User: The target is a DUF2799 domain-containing protein from Vibrionales: MRKTIVVGLLIGLAGCAASTQQLAEDGDWSEIGYRDGLRGQTQRSYSALNKFGQANQADYDQGYLKGVAEYCNPDHAYQIGLSGFNYEGVCEGTEEAQRFRMEWQRGWADSNN

The starting antibody Fv is: VH: QVQLVQSGAEVKKPGSSVKVSCKASGGSISSHFISWVRQAPGQGLEWMGWILAKIGRENYAQKFQGRVIITADESSNTAYMELNSLKSEDTAVYYCAKLGTDSTPTRRYGIPLALDIWGQGTMVTVSS VL: DIVLTQTPLSLPVSLGDQASISCRSSQSLLNIRGNNRLHWYLQKPGQSPKLLIYKASNRYSGVPDRFSGSGSGTDFTLKISRVEAEDLGVYFCSQESFAPRGTFGAGTKLELK

Backbone model:
Amino acid sequence: MRKTIVVGLLIGLAGCAASTQQLAEDGDWSEIGYRDGLRGQTQRSYSALNKFGQANQADYDQGYLKGVAEYCNPDHAYQIGLSGFNYEGVCEGTEEAQRFRMEWQRGWADSNN
Amino acid sequence: QVQLVQSGAEVKKPGSSVKVSCKASGGSISSHFISWVRQAPGQGLEWMGWILAKIGRENYAQKFQGRVIITADESSNTAYMELNSLKSEDTAVYYCAKLGTDSTPTRRYGIPLALDIWGQGTMVTVSS
Amino acid sequence: DIVLTQTPLSLPVSLGDQASISCRSSQSLLNIRGNNRLHWYLQKPGQSPKLLIYKASNRYSGVPDRFSGSGSGTDFTLKISRVEAEDLGVYFCSQESFAPRGTFGAGTKLELK
């Protein structure tokens, strides 16, 4: 009765990273939050999350805080600035915020206009 | 010193996909930007995209947007480039290369901010 | 996108000749740090490209001093003071910006007459 779950699902993917829609369908709201935080993106509203399904805001928020903590490591900030992605201010209010911003600005200045 | 070793040559049919691997040694893949560049036979170099593994963010050339997926796996120290919906025009050598963001060991040369280490290349042939 | 135009596309030489290769950019490559983010690579037959000159004029580690780069803004030149057999191959200029995205010139084939 219950064997079909394991075999069919574990094999079938064509080598894609899981999409936000796929993670939402799997109920993995903490992973959605983690990816948002790790990428330095601002926290999504409940209504924005609900576009993907019934959102678990608590799981999302917990994942998000973990991702932001990893993003806000000043040892990564130079490379993040060098990437050219904008700093959205998600580290403000942390003890490392000033050092992160300074290192980010140095990387951004090296990336290009 | 970091070295990049790529997966072997592949022959593919039109409409299929290819996934090329790029394994780093002598340093962590997560410490580097990894770029993907291709070269069709007798042609020049064409930038495809890059990834910064530490934050899981990538950037793609517009030409490949929607067809290319660049990923990295820190546990295996390997970056990947997957190109979907292959056409005969995708026949090329595919290179991975890292961006030099650190000074040389002697500090004589500064930070290159250029592709300083290249993989050996992977020939992908798409035959009709 | 930034367009890099190399001239000539083919440069036949005798060993011992001086060689000069031009790269022109459709927009200035000078960043806010005062660096020209224009690089030169050599690709020998059957090999991967190798970095020669970074930031317009800096020789990469191990590159002989017969190679020199010059120029600023939009016009750049690679010179080889005395061509040796090991210098034969295709020379590419490139700009590798994360905003805008990286591009390559079409290449200049340095070959024997």
């Amino acid at each position: 009765m219950r064997k079909t779950i394991v075999v069919g699902l574990l094999i079938g993917l064509a080598g894609c990273a899981a999409s936000t829609q796929q993670l939402a369908e799997d109920g993995d709201w903490s992973e959605i939050g983690y990816r948002d935080g790790l990428r330095g993106q601002t926290q999504r509203s409940y209504s924005a999350l609900n576009k993907f399904g019934q959102a678990n805001q608590a799981d999302y928020d917990q994942g998000y805080l973990k991702g932001v903590a990893e993003y806000c490591n000043p040892d990564h900030a130079y490379q993040i600035g060098l990437s050219g992605f904008n700093y959205e201010g998600v580290c403000e209010g942390t003890e490392e915020a000033q050092r992160f911003r300074m290192e980010w600005q140095r990387g951004w200045a090296d990336s290009n206009n | 010193q970091v070295q990049l070793v790529q997966s072997g040559a592949e022959v593919k049919k039109p409409g299929s996909s290819v996934k090329v691997s790029c394994k780093a040694s002598g340093g962590s893949i997560s410490s580097h930007f990894i770029s993907w560049v291709r070269q069709a036979p007798g042609q020049g170099l064409e930038w495809m995209g890059w990834i910064l593994a530490k934050i899981g963010r990538e950037n793609y050339a517009q030409k490949f947007q929607g067809r290319v997926i660049i990923t990295a796996d820190e546990s295996s120290n390997t970056a990947y480039m997957e190109l979907n919906s292959l056409k005969s025009e995708d026949t090329a050598v595919y290179y991975c290369a890292k961006l030099g963001t650190d000074s040389t060991p002697t500090r004589r040369y500064g930070i290159p901010l250029a592709l300083d280490i290249w993989g050996q290349g992977t020939m992908v042939t798409v035959s009709s | 996108d930034i367009v890099l135009t190399q001239t000539p596309l083919s440069l036949p030489v005798s060993l011992g000749d001086q060689a000069s290769i031009s790269c022109r950019s459709s927009q200035s490559l000078l960043n806010i740090r005062g660096n020209n983010r224009l690089h030169w690579y050599l690709q020998k037959p059957g090999q991967s490209p190798k970095l020669l000159i970074y930031k317009a004029s800096n020789r990469y580690s191990g590159v002989p001093d017969r190679f020199s780069g010059s120029g600023s803004g939009t016009d750049f030149t690679l010179k080889i003071s005395r061509v040796e057999a090991e210098d034969l191959g295709v020379y590419f200029c490139s700009q590798e910006s994360f905003a805008p995205r990286g591009t390559f010139g079409a290449g200049t084939k340095l070959e024997l007459k």

Where do they meet?

Model: The heavy loops cover the target helix from His76 to Ser83, plus Arg39 and Phe85. Light CDR1 meets Trp108 through Ser111. Antibody residues are always marked heavy or light, all others are the target's, and numbering is sequential along each chain. Every verdict on binding comes from a prediction, and the structures too are computed, not measured.

User: What happens with heavy I111F and light R37K, S97I and F98V?

Model: Light Arg37 hydrogen-bonds to the Asp110 backbone, and light Phe98 rests on Leu82 and Ser83; the other two only graze the target. The mutant scores far below the parent sequence and has no reliable pose. Lost aromatic packing may contribute.

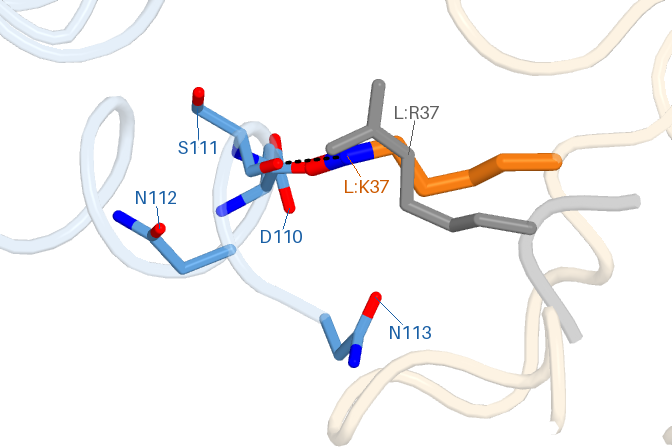
Light R37K near Asp110 through Asn113, with the old side chain gray, the new orange and target residues blue. Each close-up shows one of several predicted models, with close polar atoms joined by dashes; only those that persist from model to model count as bonds in the text.

User: And heavy S30N and F33V with light L30G and I32R?

Model: Heavy Phe33 covers Gln79, Leu82 and Ser83, and light Ile32 touches Trp108 and Ala109; neither position 30 makes steady contact. This set is predicted to weaken binding greatly. Without a dependable pose, the cause stays unclear.

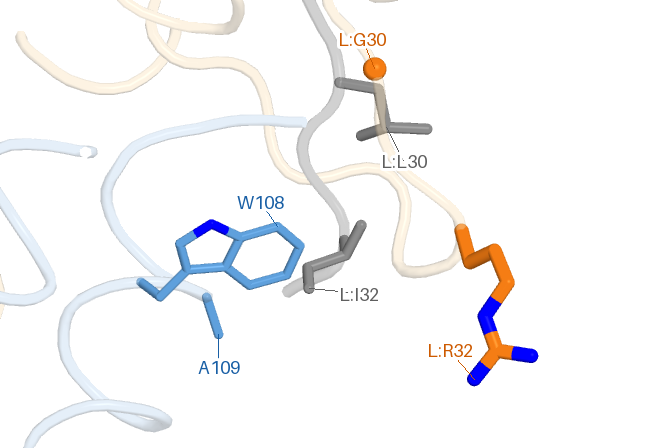
Light I32R and L30G, overlaid on the parent's pose, beside Trp108 and Ala109.

User: What about heavy I55V and L113I with light N31S and F98A?

Model: Heavy Ile55 touches Ile80, heavy Leu113 and light Phe98 share Leu82, and light Asn31 brushes Asp110. The modelled interface deteriorates sharply, leaving no trustworthy arrangement. Trimming or reshaping several hydrophobic side chains probably loosens their fit against the helix.

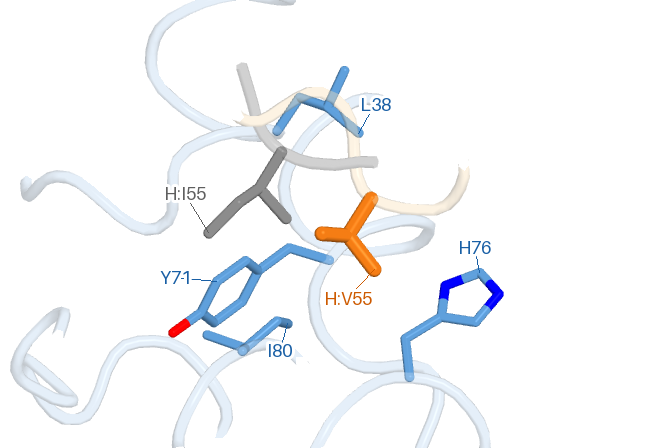
Heavy I55V with Leu38, Tyr71, His76 and Ile80.

User: How do heavy K54F and G56D fare?

Model: Heavy Lys54 lies against His76, and the heavy Gly56 backbone hydrogen-bonds to Arg39. The pair is predicted to strengthen binding, and this mutant becomes the parent sequence. In a shifted pose, heavy Phe54 reaches His76, Gln79 and Ile80, while heavy Asp56 keeps the backbone bond and adds a salt bridge to Arg39. Broader packing and charge pairing could both help.

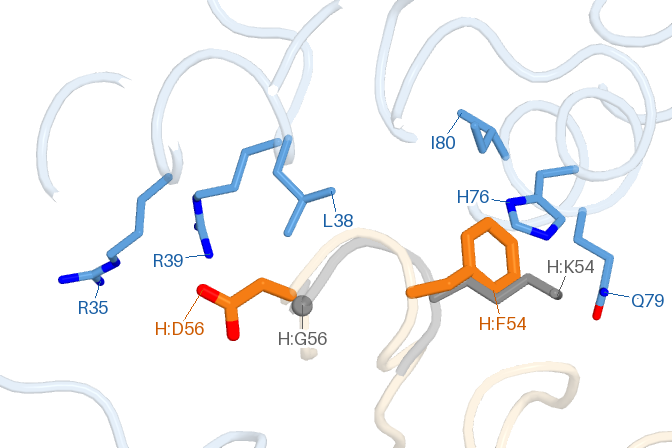
Heavy K54F and G56D with Arg39, His76, Gln79 and Ile80.

User: What of heavy F33I, G110Y and I111S with light I32R?

Model: Heavy Phe33 sits on the helix, heavy Ile111 touches Tyr78, and heavy Gly110 has no steady partner. Light Ile32 contacts Ala109, Asn112 and Asn113. The modelled interface improves, so all four are kept. The pose moves, light Arg32 hydrogen-bonds to the Trp108 and Ser111 backbones, and heavy Leu52 gains Ile80 and Phe85. Arginine suits the exposed carbonyls at a helix end, but the smaller heavy side chains may also allow better seating.

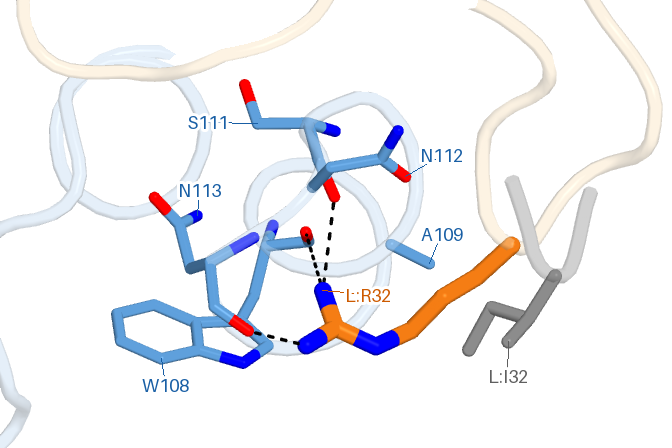
Light I32R with Trp108, Ala109, Ser111, Asn112 and Asn113.

User: And heavy S30R, F54G and D102S with light A99G?

Model: Only heavy Phe54 makes substantial contact, with His76, Gln79 and Ile80. This mutant scores below the parent sequence. Heavy Gly54 merely skims Leu38 and His76, so the missing ring is the likeliest cause.

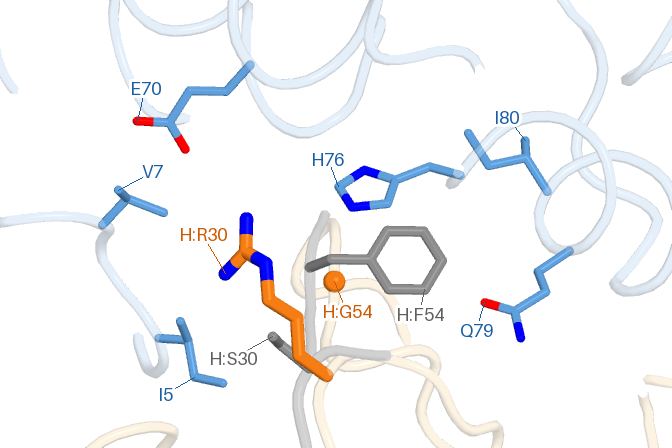
Heavy F54G and S30R with Glu70, His76, Gln79 and Ile80.

User: What do heavy F54Y, S103A and R108L with light R37P do?

Model: Heavy Phe54 lies on the helix, heavy Ser103 grazes Asp75, heavy Arg108 pairs with Glu103, and light Arg37 hydrogen-bonds to Asp110 and Ser111. The substitutions are predicted to destabilize the complex severely. Heavy Tyr54 bonds to the Glu70 backbone but leaves Gln79 and Ile80, and the Glu103 salt bridge disappears. Light Pro37 cannot donate hydrogen bonds, which probably adds to the cost.

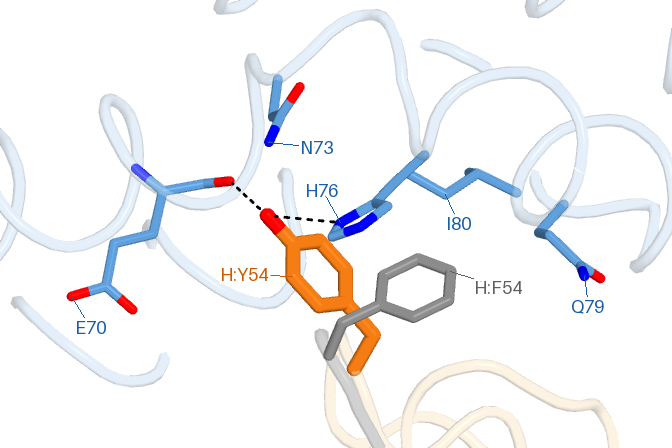
Heavy F54Y with Glu70, Asn73, His76, Gln79 and Ile80.

User: How about heavy I55R and P105L with light R32S and R37P?

Model: Heavy Ile55 nestles against Tyr71 and Ile80, heavy Pro105 brushes Glu103, and both light arginines bond to backbone between Trp108 and Ser111. The mutant scores far lower, with no credible pose. Putting charge in a hydrophobic spot while removing hydrogen-bond donors may explain it.

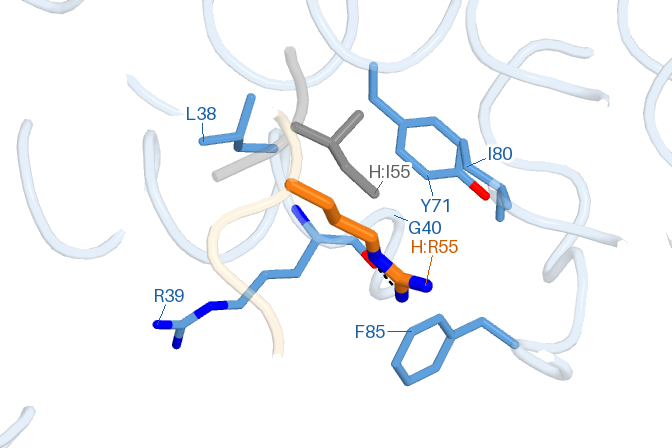
Heavy I55R with Arg39, Tyr71, Ile80 and Phe85.

User: And heavy R108H and L113D with light R37K and P100V?

Model: Heavy Arg108 contacts Tyr78 and Glu103, heavy Leu113 and light Arg37 meet Asp110, and light Pro100 skims Ser83. Predicted binding is about unchanged, and the parent sequence stays. Heavy Asp113 hydrogen-bonds to Tyr78, perhaps offsetting the lost Glu103 bridge and repulsion from Asp110. Light Lys37 preserves the Asp110 backbone bond.

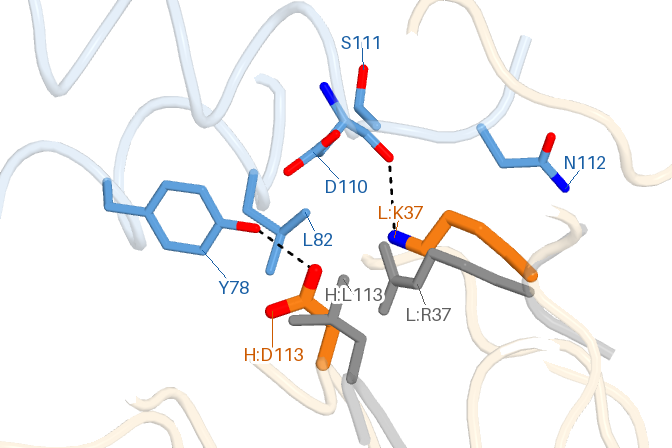
Heavy L113D and light R37K with Tyr78, Leu82, Asp110 and Ser111.

User: What follows from heavy D56L and light S97P?

Model: Heavy Asp56 pairs with Arg39, and light Ser97 shares a backbone hydrogen bond with Asn112. The pair is predicted to weaken binding. Heavy Leu56 touches Leu38 but forfeits the salt bridge, while light Pro97, lacking an amide hydrogen, loses Asn112. Either loss could be responsible.

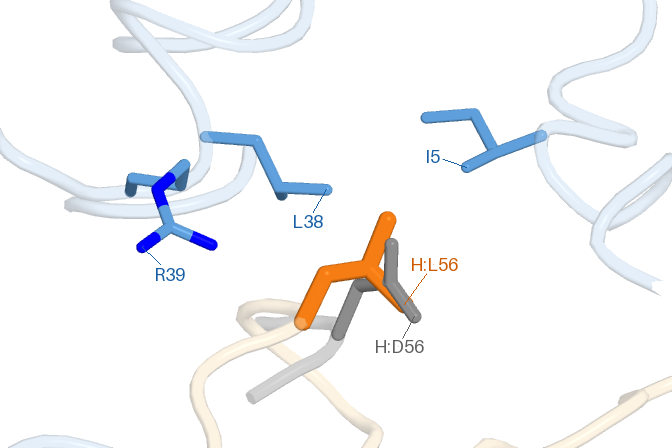
Heavy D56L with Ile5, Leu38 and Arg39.

User: What about heavy L52I and F54L with light L30H and F98E?

Model: Both heavy residues touch Gln79 and Ile80, and both light residues hold Asn112. The modelled interface deteriorates badly. Heavy Ile52 keeps its partners, but heavy Leu54 retains only His76, and the light chain largely releases Asn112. Thinner contact in both regions is the probable reason.

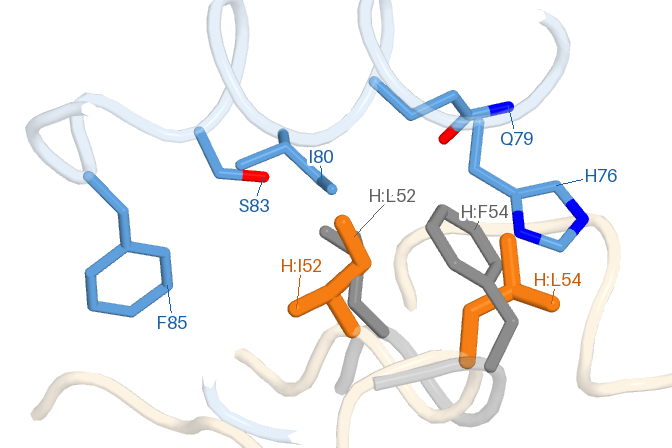
Heavy L52I and F54L with His76, Gln79, Ile80 and Phe85.

User: And heavy L52Y, F54S, T101V and L113Y?

Model: Heavy Leu52 and heavy Phe54 cover Gln79 and Ile80, heavy Thr101 grazes the helix, and heavy Leu113 touches Asp110. The mutant scores far below the parent sequence. The pose shifts, both substituted CDR2 positions leave Ile80, and heavy Ser31 loses its bond to Gln79. New contacts with Tyr78 apparently cannot compensate.

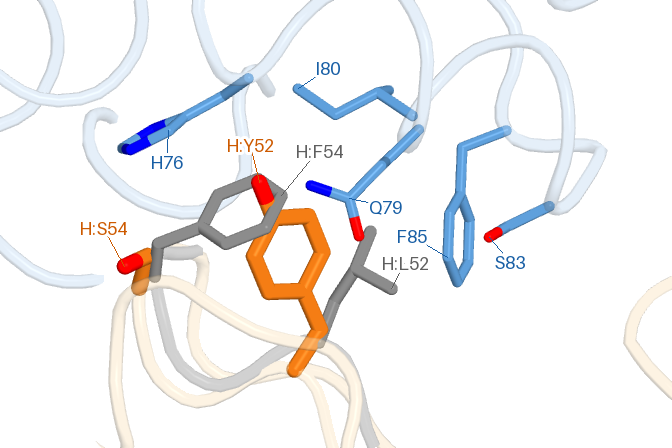
Heavy L52Y and F54S with His76, Gln79, Ile80 and Phe85.

User: How do heavy L52Y and R57S with light L30G and N35A compare?

Model: Heavy Leu52 and heavy Arg57 share Phe85, and the arginine bonds to the Arg39 backbone. Light Leu30 bonds to Asn112, while light Asn35 brushes Asp110. This combination is predicted to destabilize the complex. Heavy Tyr52 gains hydrogen bonds to His76 and Gln79, but those bonds to Arg39 and Asn112 vanish. Heavy Phe54 also leaves Gln79 and Ile80, possibly crowded by the tyrosine.

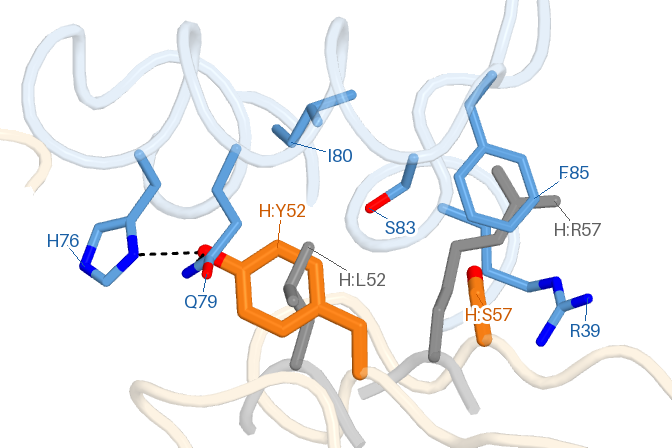
Heavy L52Y and R57S with Arg39, His76, Gln79 and Phe85.

User: What of heavy R108G and L115F with light S97A and G102V?

Model: Heavy Arg108 contacts Tyr78 and Glu103 but sits near the like-charged Arg106. Light Ser97 bonds to Asn112, and the other two lack steady contacts. The set is predicted to stabilize the complex and joins the parent sequence. Light Ala97 keeps the backbone bond, and as the pose shifts, heavy Thr101 bonds to Gln79 and heavy Leu113 regains Leu82. Relieved repulsion or reshaped loops may help, though no substitution is isolated.

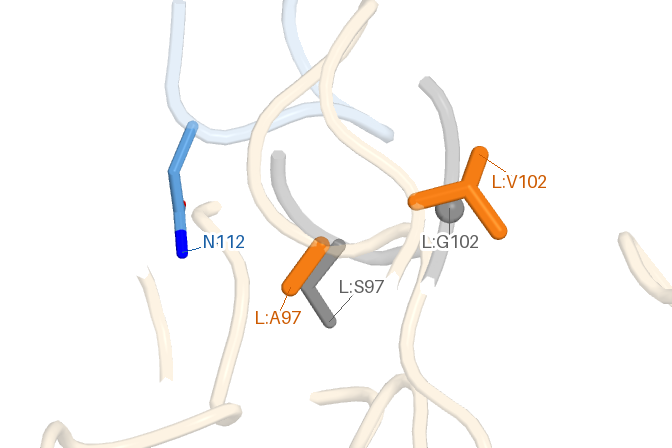
Light S97A and G102V with Asn112.

User: And heavy P105L and Y109T with light R37Y and P100A?

Model: Light Arg37 bonds to the Asp110 backbone; the others touch little or nothing. These substitutions are predicted to weaken binding substantially. Yet light Tyr37 keeps that bond, and heavy Leu105 gains Pro74, Asp75 and Glu103. The contacts do not readily explain the drop, although replacing two prolines could alter the loops.

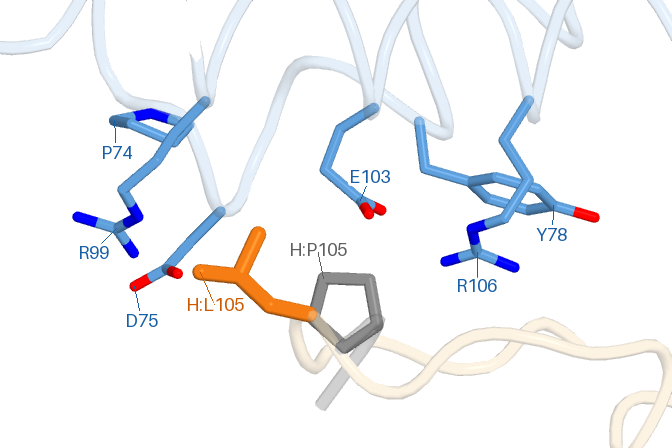
Heavy P105L with Pro74, Asp75, Tyr78 and Glu103.

User: What happens with heavy A53S and D102Y plus light L30V and R32I?

Model: Neither heavy residue has a steady partner. Light Leu30 bonds to Asn112, and light Arg32 to Trp108, Ala109 and Ser111. The mutant scores about level with the parent sequence, which stays. Both new light residues only graze the target, suggesting that those bonds are dispensable here or offset by changes the contacts do not reveal.

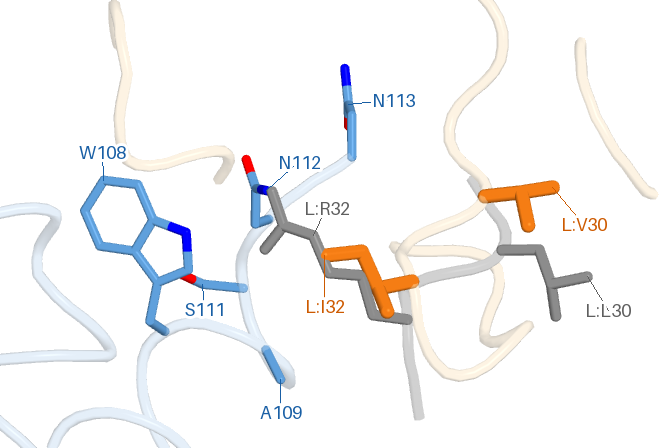
Light R32I and L30V with Trp108, Ala109, Ser111 and Asn112.

User: Which design is best overall?

Model: The one carrying heavy F33I, K54F, G56D, R108G, G110Y, I111S and L115F with light I32R, S97A and G102V. It scores far above the start, with a confidently predicted interface.

Its sequence is: VH: QVQLVQSGAEVKKPGSSVKVSCKASGGSISSHIISWVRQAPGQGLEWMGWILAFIDRENYAQKFQGRVIITADESSNTAYMELNSLKSEDTAVYYCAKLGTDSTPTRGYYSPLAFDIWGQGTMVTVSS VL: DIVLTQTPLSLPVSLGDQASISCRSSQSLLNRRGNNRLHWYLQKPGQSPKLLIYKASNRYSGVPDRFSGSGSGTDFTLKISRVEAEDLGVYFCSQEAFAPRVTFGAGTKLELK

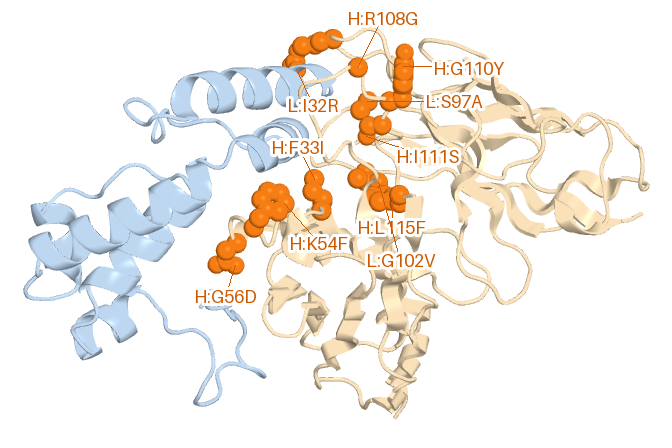
The final complex, with the target pale blue, the antibody pale orange and substituted side chains as orange spheres.

User: What does this target want from a binder?

Model: The predictions favor hydrophobic cover from His76 to Phe85, supplied by heavy Trp50, Leu52, Phe54 and Ile55, with heavy Leu113 on Tyr78 and Leu82. Heavy Ser31 and heavy Thr101 hydrogen-bond to Gln79. At Arg39, they favor an acid at heavy 56 and a backbone-binding arginine at heavy 57.

From Trp108 to Asn112, the favored contacts are largely polar: light Arg33 pairs with Asp110, light 37 offers a basic hydrogen-bond donor, and the backbones of light 30 and 97 hold Asn112 beside light Phe98. Light Arg32 fits but appears replaceable.

They disfavor mutants that replace heavy Phe54, heavy Ile55 or light Phe98, put tyrosine at heavy 52, or put proline at light 37 or 97. Because the substitutions come in groups, each single-position preference remains an inference.